Client: Which surface of the target does this antibody Fv cover?

Consultant: It covers a patch of strands and neighboring loops on a PF04314 family protein from Leptospira, where charged and polar side chains mix with a few hydrophobic ones. All structures and binding effects here are a model's informed guesses, not measurements.

Client: The target sequence is: MFVFCHKTNPNPSLWTFPVPDVAKTTAVYGMIQNPFGKEVSIVSLESNQYKTVELHTMEIDKEGIKRMRKIDFPVLLQPNELIHLERGGTHLMLLDKQNRNEKLIITIQYSNGKIEKQEVEKKSL

The starting design, numbered sequentially along each chain, is: VH: QVQLVQSGAEVKKPGASVKVSCKASGYTHTGNIMNWVRQATGQGLEWMGWINLKAGVTGYAQKFQGRVTMTRNTSISTAYMELSSLRSEDTAVYYCARINISLYGDTLHYWGQGTTVTVSS VL: QSVLTQPPSVSAAPGQKVTISCSGSSSNIGDNGVSWYQQLPGTAPKLLIYDNSKRPSGIPDRFSGSKSGTSATLGITGLQTGDEADYYCGTEDGSENQPYVFGGGTKLTVL

The predicted pose of the binder on its target:
């Protein structure tokens, strides 16, 4: 049985909450999966609406305090590995909003040259 | 608006190398992925490889592995494609092309004007 | 032989409609959005259609695209002599060594 992957179809695995029009940042949640069955790295994350996309994670320091840390690219993913993007955990930070009147798209480039684009669903409050 | 301006035509002998440059301007809302495509006279388009201009990571078509090197200089917004051990069949127009990160699909939206490379004995 | 198959040539009179086919496989056209490029003589390719059927700004609606299964089609209505060009389909491919592929191209002659 084969798993079918929809690279260009809008099957959102990413979502965000509405933010005020003046806000220049937002967070994106959901999941990112290595779709390839082979080890691959994420080389970049980009957005059509924000200048910078960063991957942040929650780490516990030596004193047991949770701290947010930016994960640098490349990000290695094992075959079919899934990154859960959750409130209070690992998530995408989108910085320096450049426009506000388009669908929000995240572009993922992998080390094998493949590009995956995912539309970010805006959830109702 | 994105513009891609390539270096001028080159004439080379077999066995030499050529380095084609592609300078980009108008970088508002564009991605970091640059593709290289060539076209021999009277032939179709042939994808050669990509470079991520921010990360410097590359991927090459199997046909060109070992002969092509793609690099960049971010301070002058310029990408380079170098092809070594040139043969007469490498005579072609070489294009740089970039995706548009606001469009669905892996589409080559922005194209340079092309650089003619002639390999002749 | 190209991974994506196009007819080598098509022709039609001014004002008529023409279609150009592009046949591939599940790992390219089946799974991925198809783009179409126009190349006028002596010029760089120009994007006409992306994501199977969408037009970038500045492309008139007489250019259309569609996809069914592993085949894609470019349609051009109201043919003009200025449409005489080579036309290429392009898409991602599931192959590890060829993440982007083009069709072999179709020469359109307007008679």
């Amino acid at each position: 049985m084969f798993v079918f992957c929809h690279k260009t179809n809008p099957n959102p695995s990413l979502w965000t909450f509405p933010v005020p029009d003046v806000a220049k940042t937002t967070a994106v949640y959901g999941m990112i999966q290595n779709p390839f069955g082979k080890e691959v790295s994420i080389v970049s994350l980009e957005s059509n609406q924000y200048k910078t996309v960063e991957l942040h994670t929650m780490e516990i320091d030596k004193e047991g305090i949770k701290r947010m840390r930016k994960i640098d690219f490349p990000v290695l993913l094992q075959p079919n590995e899934l990154i859960h993007l959750e409130r209070g955990g690992t998530h995408l930070m989108l910085l320096d909003k450049q426009n506000r009147n388009e669908k929000l798209i995240i572009t993922i480039q992998y080390s094998n040259g493949k590009i995956e684009k995912q539309e970010v669903e805006k959830k109702s409050l | 608006q994105v513009q891609l301006v390539q270096s001028g035509a080159e004439v080379k002998k077999p066995g030499a190398s050529v380095k084609v440059s592609c300078k980009a301007s108008g970088y508002t809302h564009t991605g970091n992925i640059m593709n290289w495509v060539r076209q021999a006279t009277g032939q179709g388009l042939e994808w050669m490889g990509w470079i991520n201009l921010k990360a410097g990571v590359t991927g090459y078509a199997q046909k060109f592995q070992g002969r092509v090197t793609m690099t960049r200089n971010t301070s002058i917004s310029t990408a380079y494609m170098e092809l070594s051990s040139l043969r007469s069949e490498d005579t072609a127009v070489y294009y740089c092309a970039r995706i548009n990160i606001s469009l669905y699909g892996d589409t080559l939206h922005y194209w340079g004007q092309g650089t003619t490379v002639t390999v002749s004995s | 032989q190209s991974v994506l198959t196009q007819p080598p040539s098509v022709s039609a009179a001014p004002g008529q409609k023409v279609t150009i086919s592009c046949s591939g496989s599940s790992s390219n056209i089946g799974d991925n959005g198809v783009s179409w490029y126009q190349q006028l003589p002596g010029t760089a390719p120009k994007l006409l259609i992306y994501d199977n059927s969408k037009r970038p700004s500045g492309i008139p609606d007489r250019f259309s695209g569609s996809k069914s299964g592993t085949s894609a089609t470019l349609g051009i209505t109201g043919l003009q002599t200025g449409d005489e060009a080579d036309y290429y389909c392009g898409t991602e491919d599931g192959s590890e060594n060829q993440p982007y592929v083009f069709g072999g191209g179709t020469k359109l002659t307007v008679l």

Light-chain Asn32, in CDR-L1, makes no steady target contact. Is the Asn32Tyr candidate a poorer binder than the start?

Consultant: Yes, it is predicted to be poorer, and no reliable bound arrangement emerges. The ring may be too bulky here, though no lost contact explains the result. The start remains the working design.

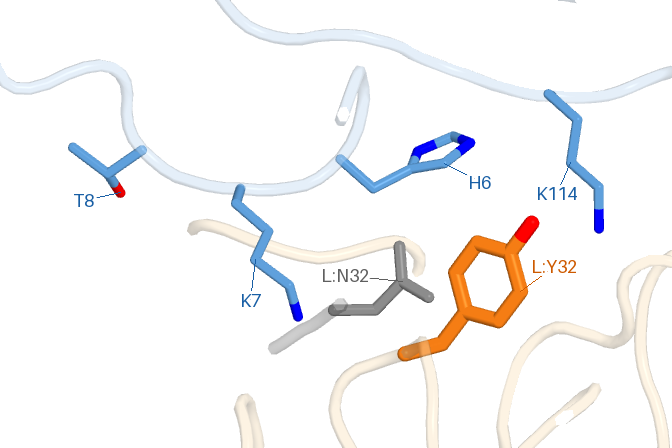
Light-chain Asn32Tyr, with the old side chain gray, the new one orange, and target His6, Lys7, Thr8 and Lys114 blue. In every panel, a dashed line is a polar contact in that particular model; the text counts only contacts that most of the models share.

Client: Light-chain Asp31 also lacks a steady partner. Does Asp31Pro reduce the hold on the target?

Consultant: No, the predicted hold becomes firmer, and this becomes the working design. Proline makes no steady contact either, and light-chain Glu96 stops resting against target Lys38, so the contacts don't explain the gain. Proline may stiffen CDR-L1 in a useful shape.

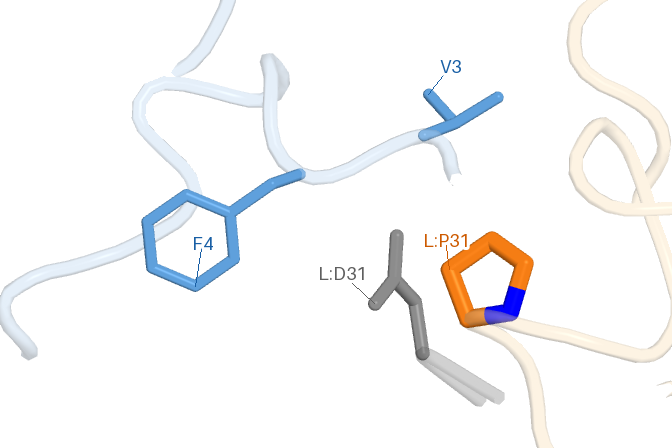
Light-chain Asp31Pro with target Val3 and Phe4.

Client: Heavy-chain Asn52, in CDR-H2, lies against target Val43 and hydrogen-bonds to Ser44 and Gln109. Which way does affinity move with Asn52Tyr?

Consultant: Sharply downward in the prediction, so asparagine stays. The complex becomes uncertain. A long aromatic side chain probably cannot fit where the short amide makes its hydrogen bonds.

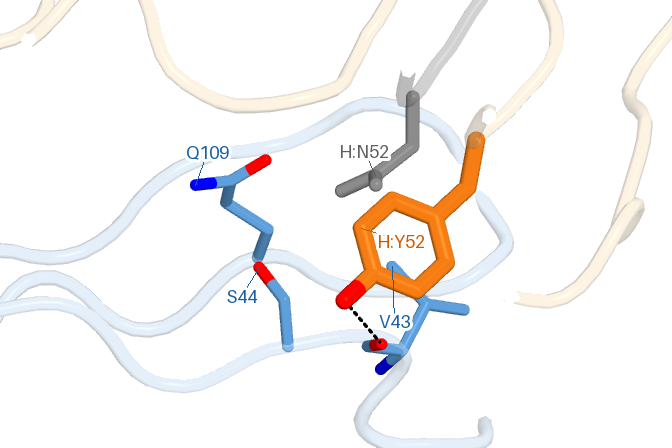
Heavy-chain Asn52Tyr with target Val43, Ser44 and Gln109.

Client: Heavy-chain Ala55, in CDR-H2, grazes target Val43, while light-chain Ser27 and Pro31 make no steady contact. Is heavy-chain Ala55Trp with light-chain Ser27Ala/Pro31Met likely to hurt the interaction?

Consultant: Yes, it is expected to hurt badly, and none of these is kept. The binder has no dependable placement. Tryptophan may crowd the target, or losing proline may loosen CDR-L1, but the effects can't be separated.

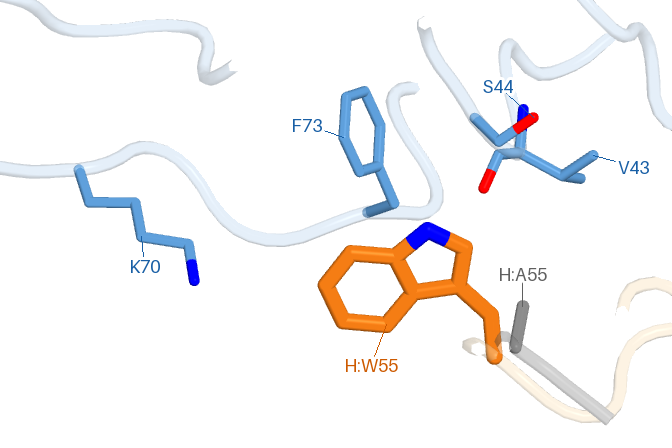
Heavy-chain Ala55Trp with target Val43, Ser44, Lys70 and Phe73.

Client: Heavy-chain Tyr104, in CDR-H3, leans on target Ile105 and hydrogen-bonds to Glu119. Does heavy-chain Asn52Arg/Tyr104Trp with light-chain Ser27Lys strengthen binding?

Consultant: No, modelled binding gets much weaker, with no trustworthy structure, and the working design stands. Losing the amide that bonds to target Ser44 and Gln109 is again a plausible cause, although either other substitution could contribute.

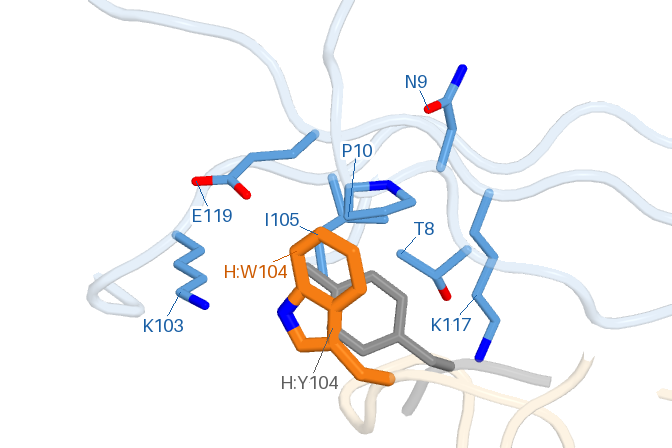
Heavy-chain Tyr104Trp with target residues including Ile105, Lys117 and Glu119.

Client: Heavy-chain Ser102, in CDR-H3, brushes target Asn48, Glu102 and Ile105. Does heavy-chain Ser102Tyr with light-chain Ser27Asp make a poorer binder?

Consultant: Yes, a far poorer one by prediction, so both serines stay. How it would sit is unclear. Tyrosine may overfill the space among those target residues, but the added light-chain charge can't be ruled out.

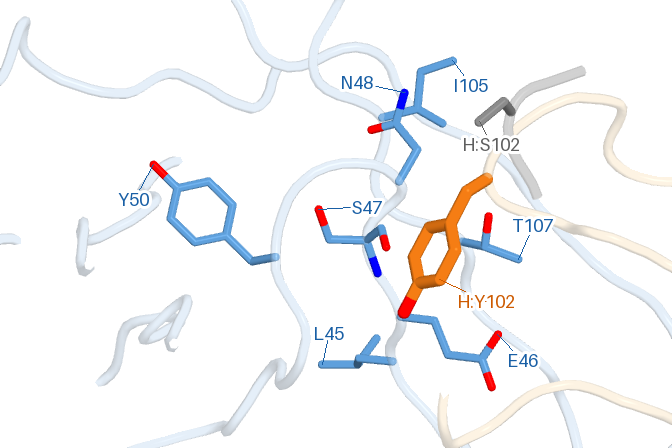
Heavy-chain Ser102Tyr, laid onto the earlier design's pose, with target residues including Asn48, Ile105 and Thr107.

Client: Heavy-chain Gly31, in CDR-H1, only just reaches target Glu46. Does Gly31Ser loosen the hold?

Consultant: No, the computed hold is essentially unaffected, and the working design is unchanged. Serine hydrogen-bonds to target Glu46, but that bond may merely repay the cost of taking both groups away from water.

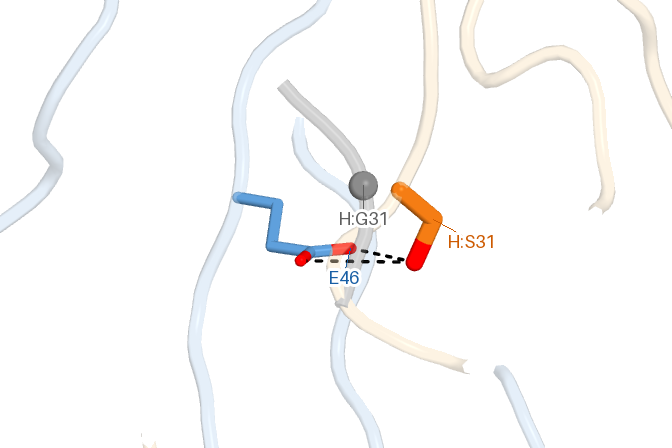
Heavy-chain Gly31Ser with target Glu46.

Client: Heavy-chain Tyr27, in CDR-H1, has no steady contact, and heavy-chain Tyr104 meets target Ile105 and Glu119. Light-chain Glu92, in CDR-L3, skims target Lys114 and Ile115. Where does affinity go with heavy-chain Tyr27Leu/Tyr104Thr and light-chain Glu92Asp?

Consultant: Predicted affinity goes strongly upward, and all three enter the working design. Light-chain Asp92 settles against target Lys114 in a salt bridge. Heavy-chain Leu27 has no steady partner, and heavy-chain Thr104 only grazes target Lys117.

Nearby, the backbone bond to target Lys114 passes from light-chain Asp93 to Ser95, heavy-chain Asp106 replaces heavy-chain Ile33 against target Ile115, and light-chain Glu96 returns to target Lys38. The shorter acid may place its charge better, but no substitution can take sole credit.

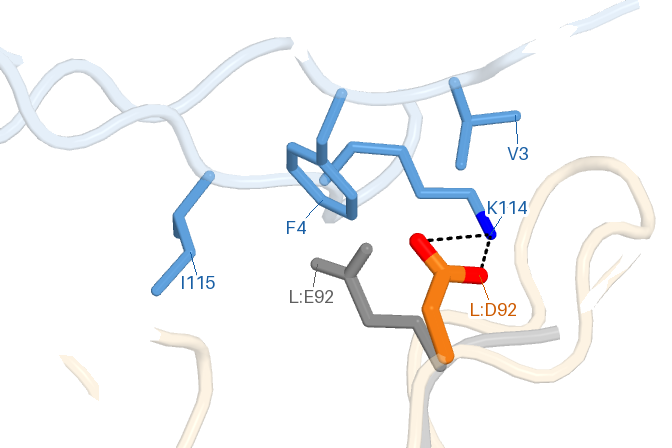
Light-chain Glu92Asp with target Val3, Phe4, Lys114 and Ile115.

Client: Light-chain Asn32 now brushes target His6, light-chain Gln98 makes a backbone hydrogen bond to target Lys114, and light-chain Pro99 rests on target Gly113 and Lys114. Does Asn32Ser/Gln98Asp/Pro99Leu harm the interaction?

Consultant: Yes, the predicted harm is large, and the candidate is dropped. Serine and leucine make no steady contact, and aspartate scarcely reaches target Lys114. Light-chain Asp92 loses its packing on that lysine, light-chain Ser95 loses its bond to it, and heavy-chain Asp106 leaves target Ile115. This suggests that CDR-L3 loses its shape, possibly for want of proline.

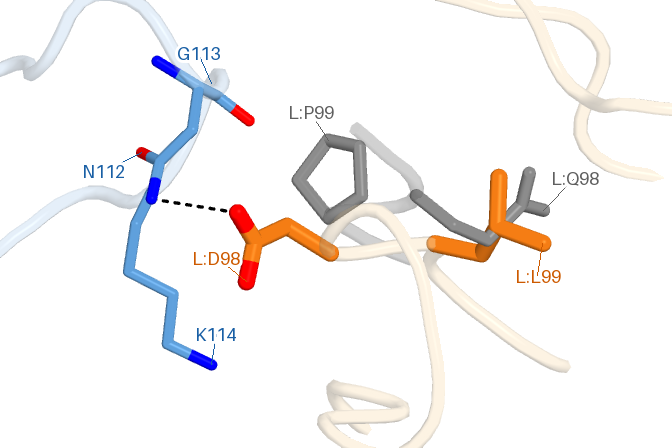
Light-chain Gln98Asp/Pro99Leu with target Asn112, Gly113 and Lys114.

Client: Heavy-chain His29, in CDR-H1, lies against target Arg100, while light-chain Pro31 and Asn97 lightly touch target His6 and Asn112, respectively. Does heavy-chain His29Leu with light-chain Pro31Asp/Asn97Ile tighten binding?

Consultant: No, computed binding is far weaker, so none carries forward. Leucine nestles against target Asn48, Gln49, Tyr50 and Gln98, but heavy-chain Ser102 loses its hydrogen bond to target Asn48, and neither new light-chain residue makes steady contact. Leucine may disturb this polar patch, and undoing the helpful proline probably costs something too.

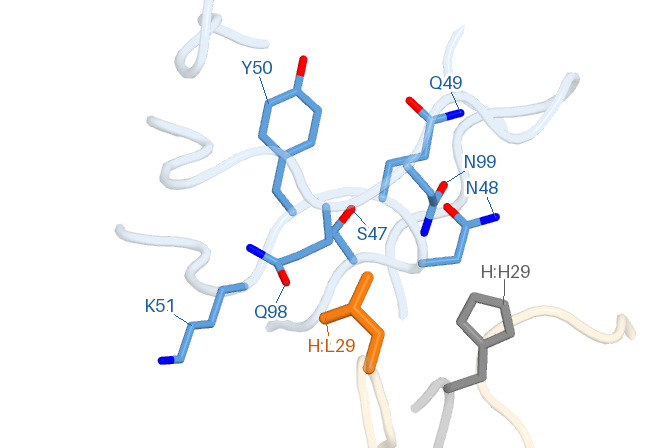
Heavy-chain His29Leu, with the old binder laid onto the new pose, and target residues including Asn48, Gln49, Tyr50 and Gln98.

Client: Heavy-chain Gly105, in CDR-H3, makes a backbone hydrogen bond to target Lys117. Is the Gly105Leu candidate a poorer binder?

Consultant: Yes, it is predicted to be much poorer, and glycine stays. The binder can't be placed with confidence. The loop may need glycine's backbone freedom, or simply lack room for leucine.

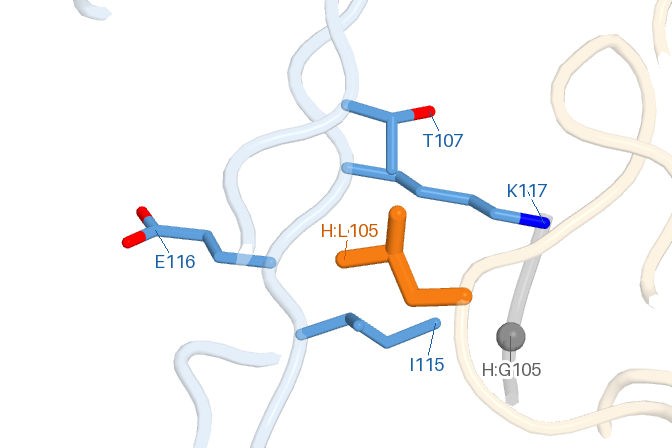
Heavy-chain Gly105Leu, laid onto the earlier design's pose, with target Thr107, Ile115, Glu116 and Lys117.

Client: Heavy-chain Ile101, in the same loop, sits against target Asn48. Does Ile101Trp reduce the hold?

Consultant: Yes, the modelled hold is greatly reduced, so the candidate is set aside. No convincing complex emerges; the broad, rigid indole is probably too large for this spot.

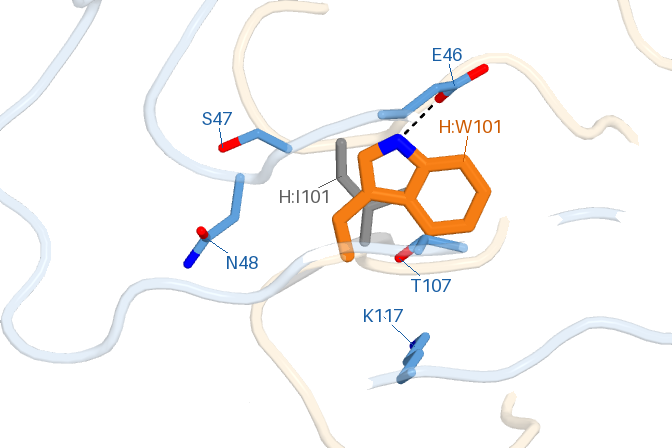
Heavy-chain Ile101Trp with target Glu46, Ser47, Asn48, Thr107 and Lys117.

Client: Light-chain Ser95, in CDR-L3, has that backbone bond to target Lys114. Which direction does affinity move with Ser95Asp?

Consultant: Predicted affinity stays about put, and serine is retained. Aspartate only skims the lysine, while heavy-chain Ile33 replaces heavy-chain Asp106 against target Ile115. The backbone bond seems dispensable, and an acid near a lysine doesn't guarantee a salt bridge.

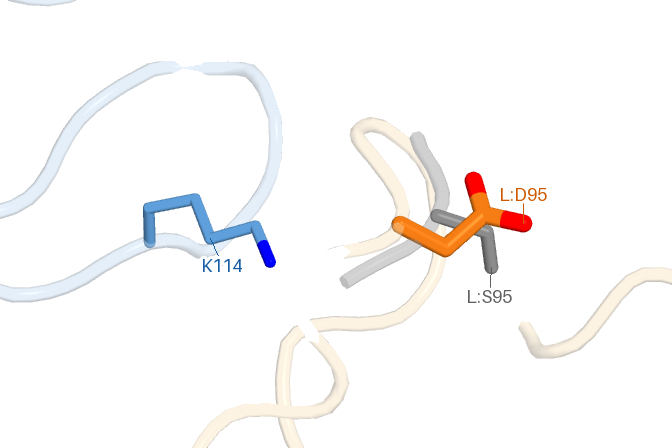
Light-chain Ser95Asp with target Lys114.

Client: With heavy-chain His29 against target Arg100 and heavy-chain Ala55 grazing target Val43, is His29Val/Ala55Leu likely to hurt?

Consultant: Yes, severely, according to the prediction, and neither is kept. Valine contacts target Asn48 and Gln98, and leucine presses on target Val43. Heavy-chain Ile33 again takes over target Ile115 from heavy-chain Asp106, and heavy-chain Ser102 loses its bond to target Asn48. That loss accompanies both hydrophobic replacements of the histidine, suggesting that a polar residue suits the site, though neither is tested alone.

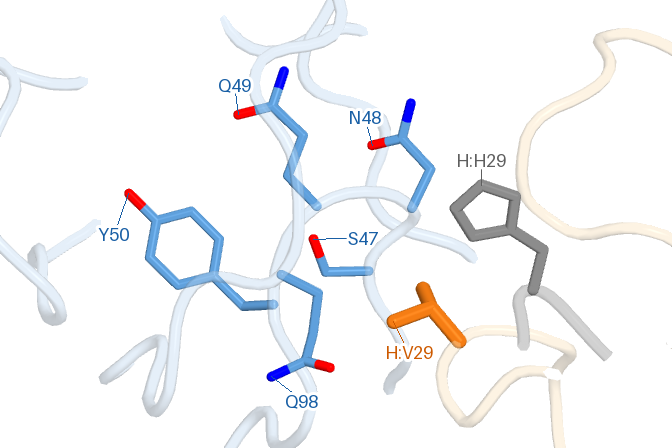
Heavy-chain His29Val, with the old binder laid onto the new pose, and target residues including Asn48 and Gln98.

Client: Heavy-chain Ile101 touches target Asn48, and light-chain Glu96, in CDR-L3, lies against target Lys38 in a salt bridge. Does heavy-chain Ile101Val with light-chain Glu96Gln strengthen the hold?

Consultant: No, binding is expected to weaken, so the working design stands. Valine still meets target Asn48, but glutamine has no steady partner. At target Lys114, light-chain Pro99 loses its packing and the backbone bond shifts from light-chain Ser95 to Asp93. The missing salt bridge is a plausible cause, though the smaller valine may also matter.

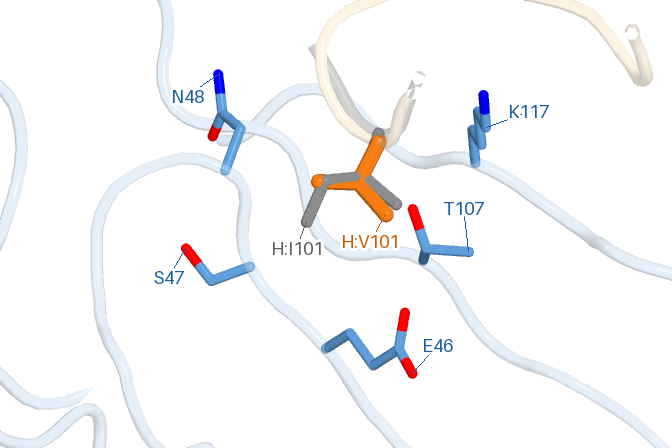
Heavy-chain Ile101Val with target Glu46, Ser47, Asn48, Thr107 and Lys117.

Client: Heavy-chain Gly31 still grazes target Glu46, and heavy-chain Ile101 rests on target Asn48. Is Gly31Ser/Ile101Leu a poorer binder than the working design?

Consultant: No, it is a better predicted binder, and both are kept. Serine hydrogen-bonds to target Glu46, and leucine spreads across target Glu46, Ser47, Asn48 and Thr107. Heavy-chain Asn32 gives up its packing on target Glu46, and heavy-chain Gly105 its bond to target Lys117. Leucine branches farther from the backbone than isoleucine and may fit better. Serine alone is neutral in an earlier background, but could contribute here.

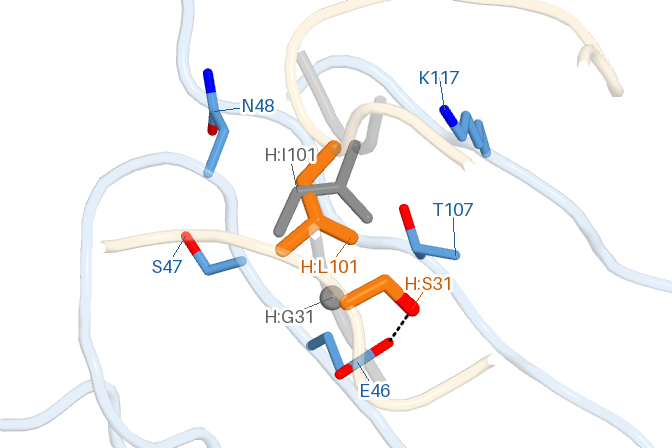
Heavy-chain Gly31Ser/Ile101Leu with target Glu46, Ser47, Asn48, Thr107 and Lys117.

Client: Which design comes out best overall?

Consultant: That one, which is predicted to bind far better than the start, with a confidently modelled interface. It carries heavy-chain Tyr27Leu/Gly31Ser/Ile101Leu/Tyr104Thr and light-chain Asp31Pro/Glu92Asp: VH: QVQLVQSGAEVKKPGASVKVSCKASGLTHTSNIMNWVRQATGQGLEWMGWINLKAGVTGYAQKFQGRVTMTRNTSISTAYMELSSLRSEDTAVYYCARINLSLTGDTLHYWGQGTTVTVSS VL: QSVLTQPPSVSAAPGQKVTISCSGSSSNIGPNGVSWYQQLPGTAPKLLIYDNSKRPSGIPDRFSGSKSGTSATLGITGLQTGDEADYYCGTDDGSENQPYVFGGGTKLTVL

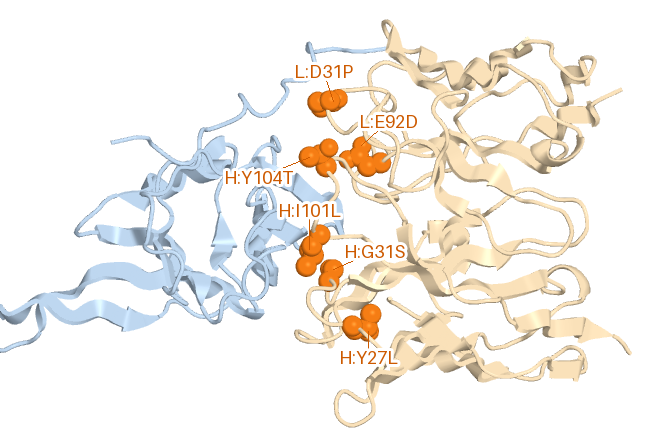
The whole final complex, with the target pale blue, the binder pale orange, and side chains that differ from the start as orange spheres.

Client: So what does this target want from a binder?

Consultant: The predictions favor compact polar side chains at its hydrogen-bonding sites: heavy-chain Asn52 for target Ser44 and Gln109, heavy-chain Ser31 and Asn32 for target Glu46, heavy-chain Ser102 for target Asn48 and Glu102, and heavy-chain His29 for target Asn48 and Asn99. Packing comes from a medium aliphatic residue at heavy-chain 101, heavy-chain Trp50 over target Gln109 and Gly113, and heavy-chain Val57 on target Val43, while the CDR-H3 backbone holds target Lys117.

They also favor acids at light-chain 92 and 96, facing target Lys114 and Lys38, and prolines at light-chain 31 and 99, probably for loop shape. They disfavor added bulk at heavy-chain 52, 101 and 105 and light-chain 32. Less certainly, since those substitutions come in groups, they disfavor large residues at heavy-chain 55 and 102 and hydrophobic ones at heavy-chain 29.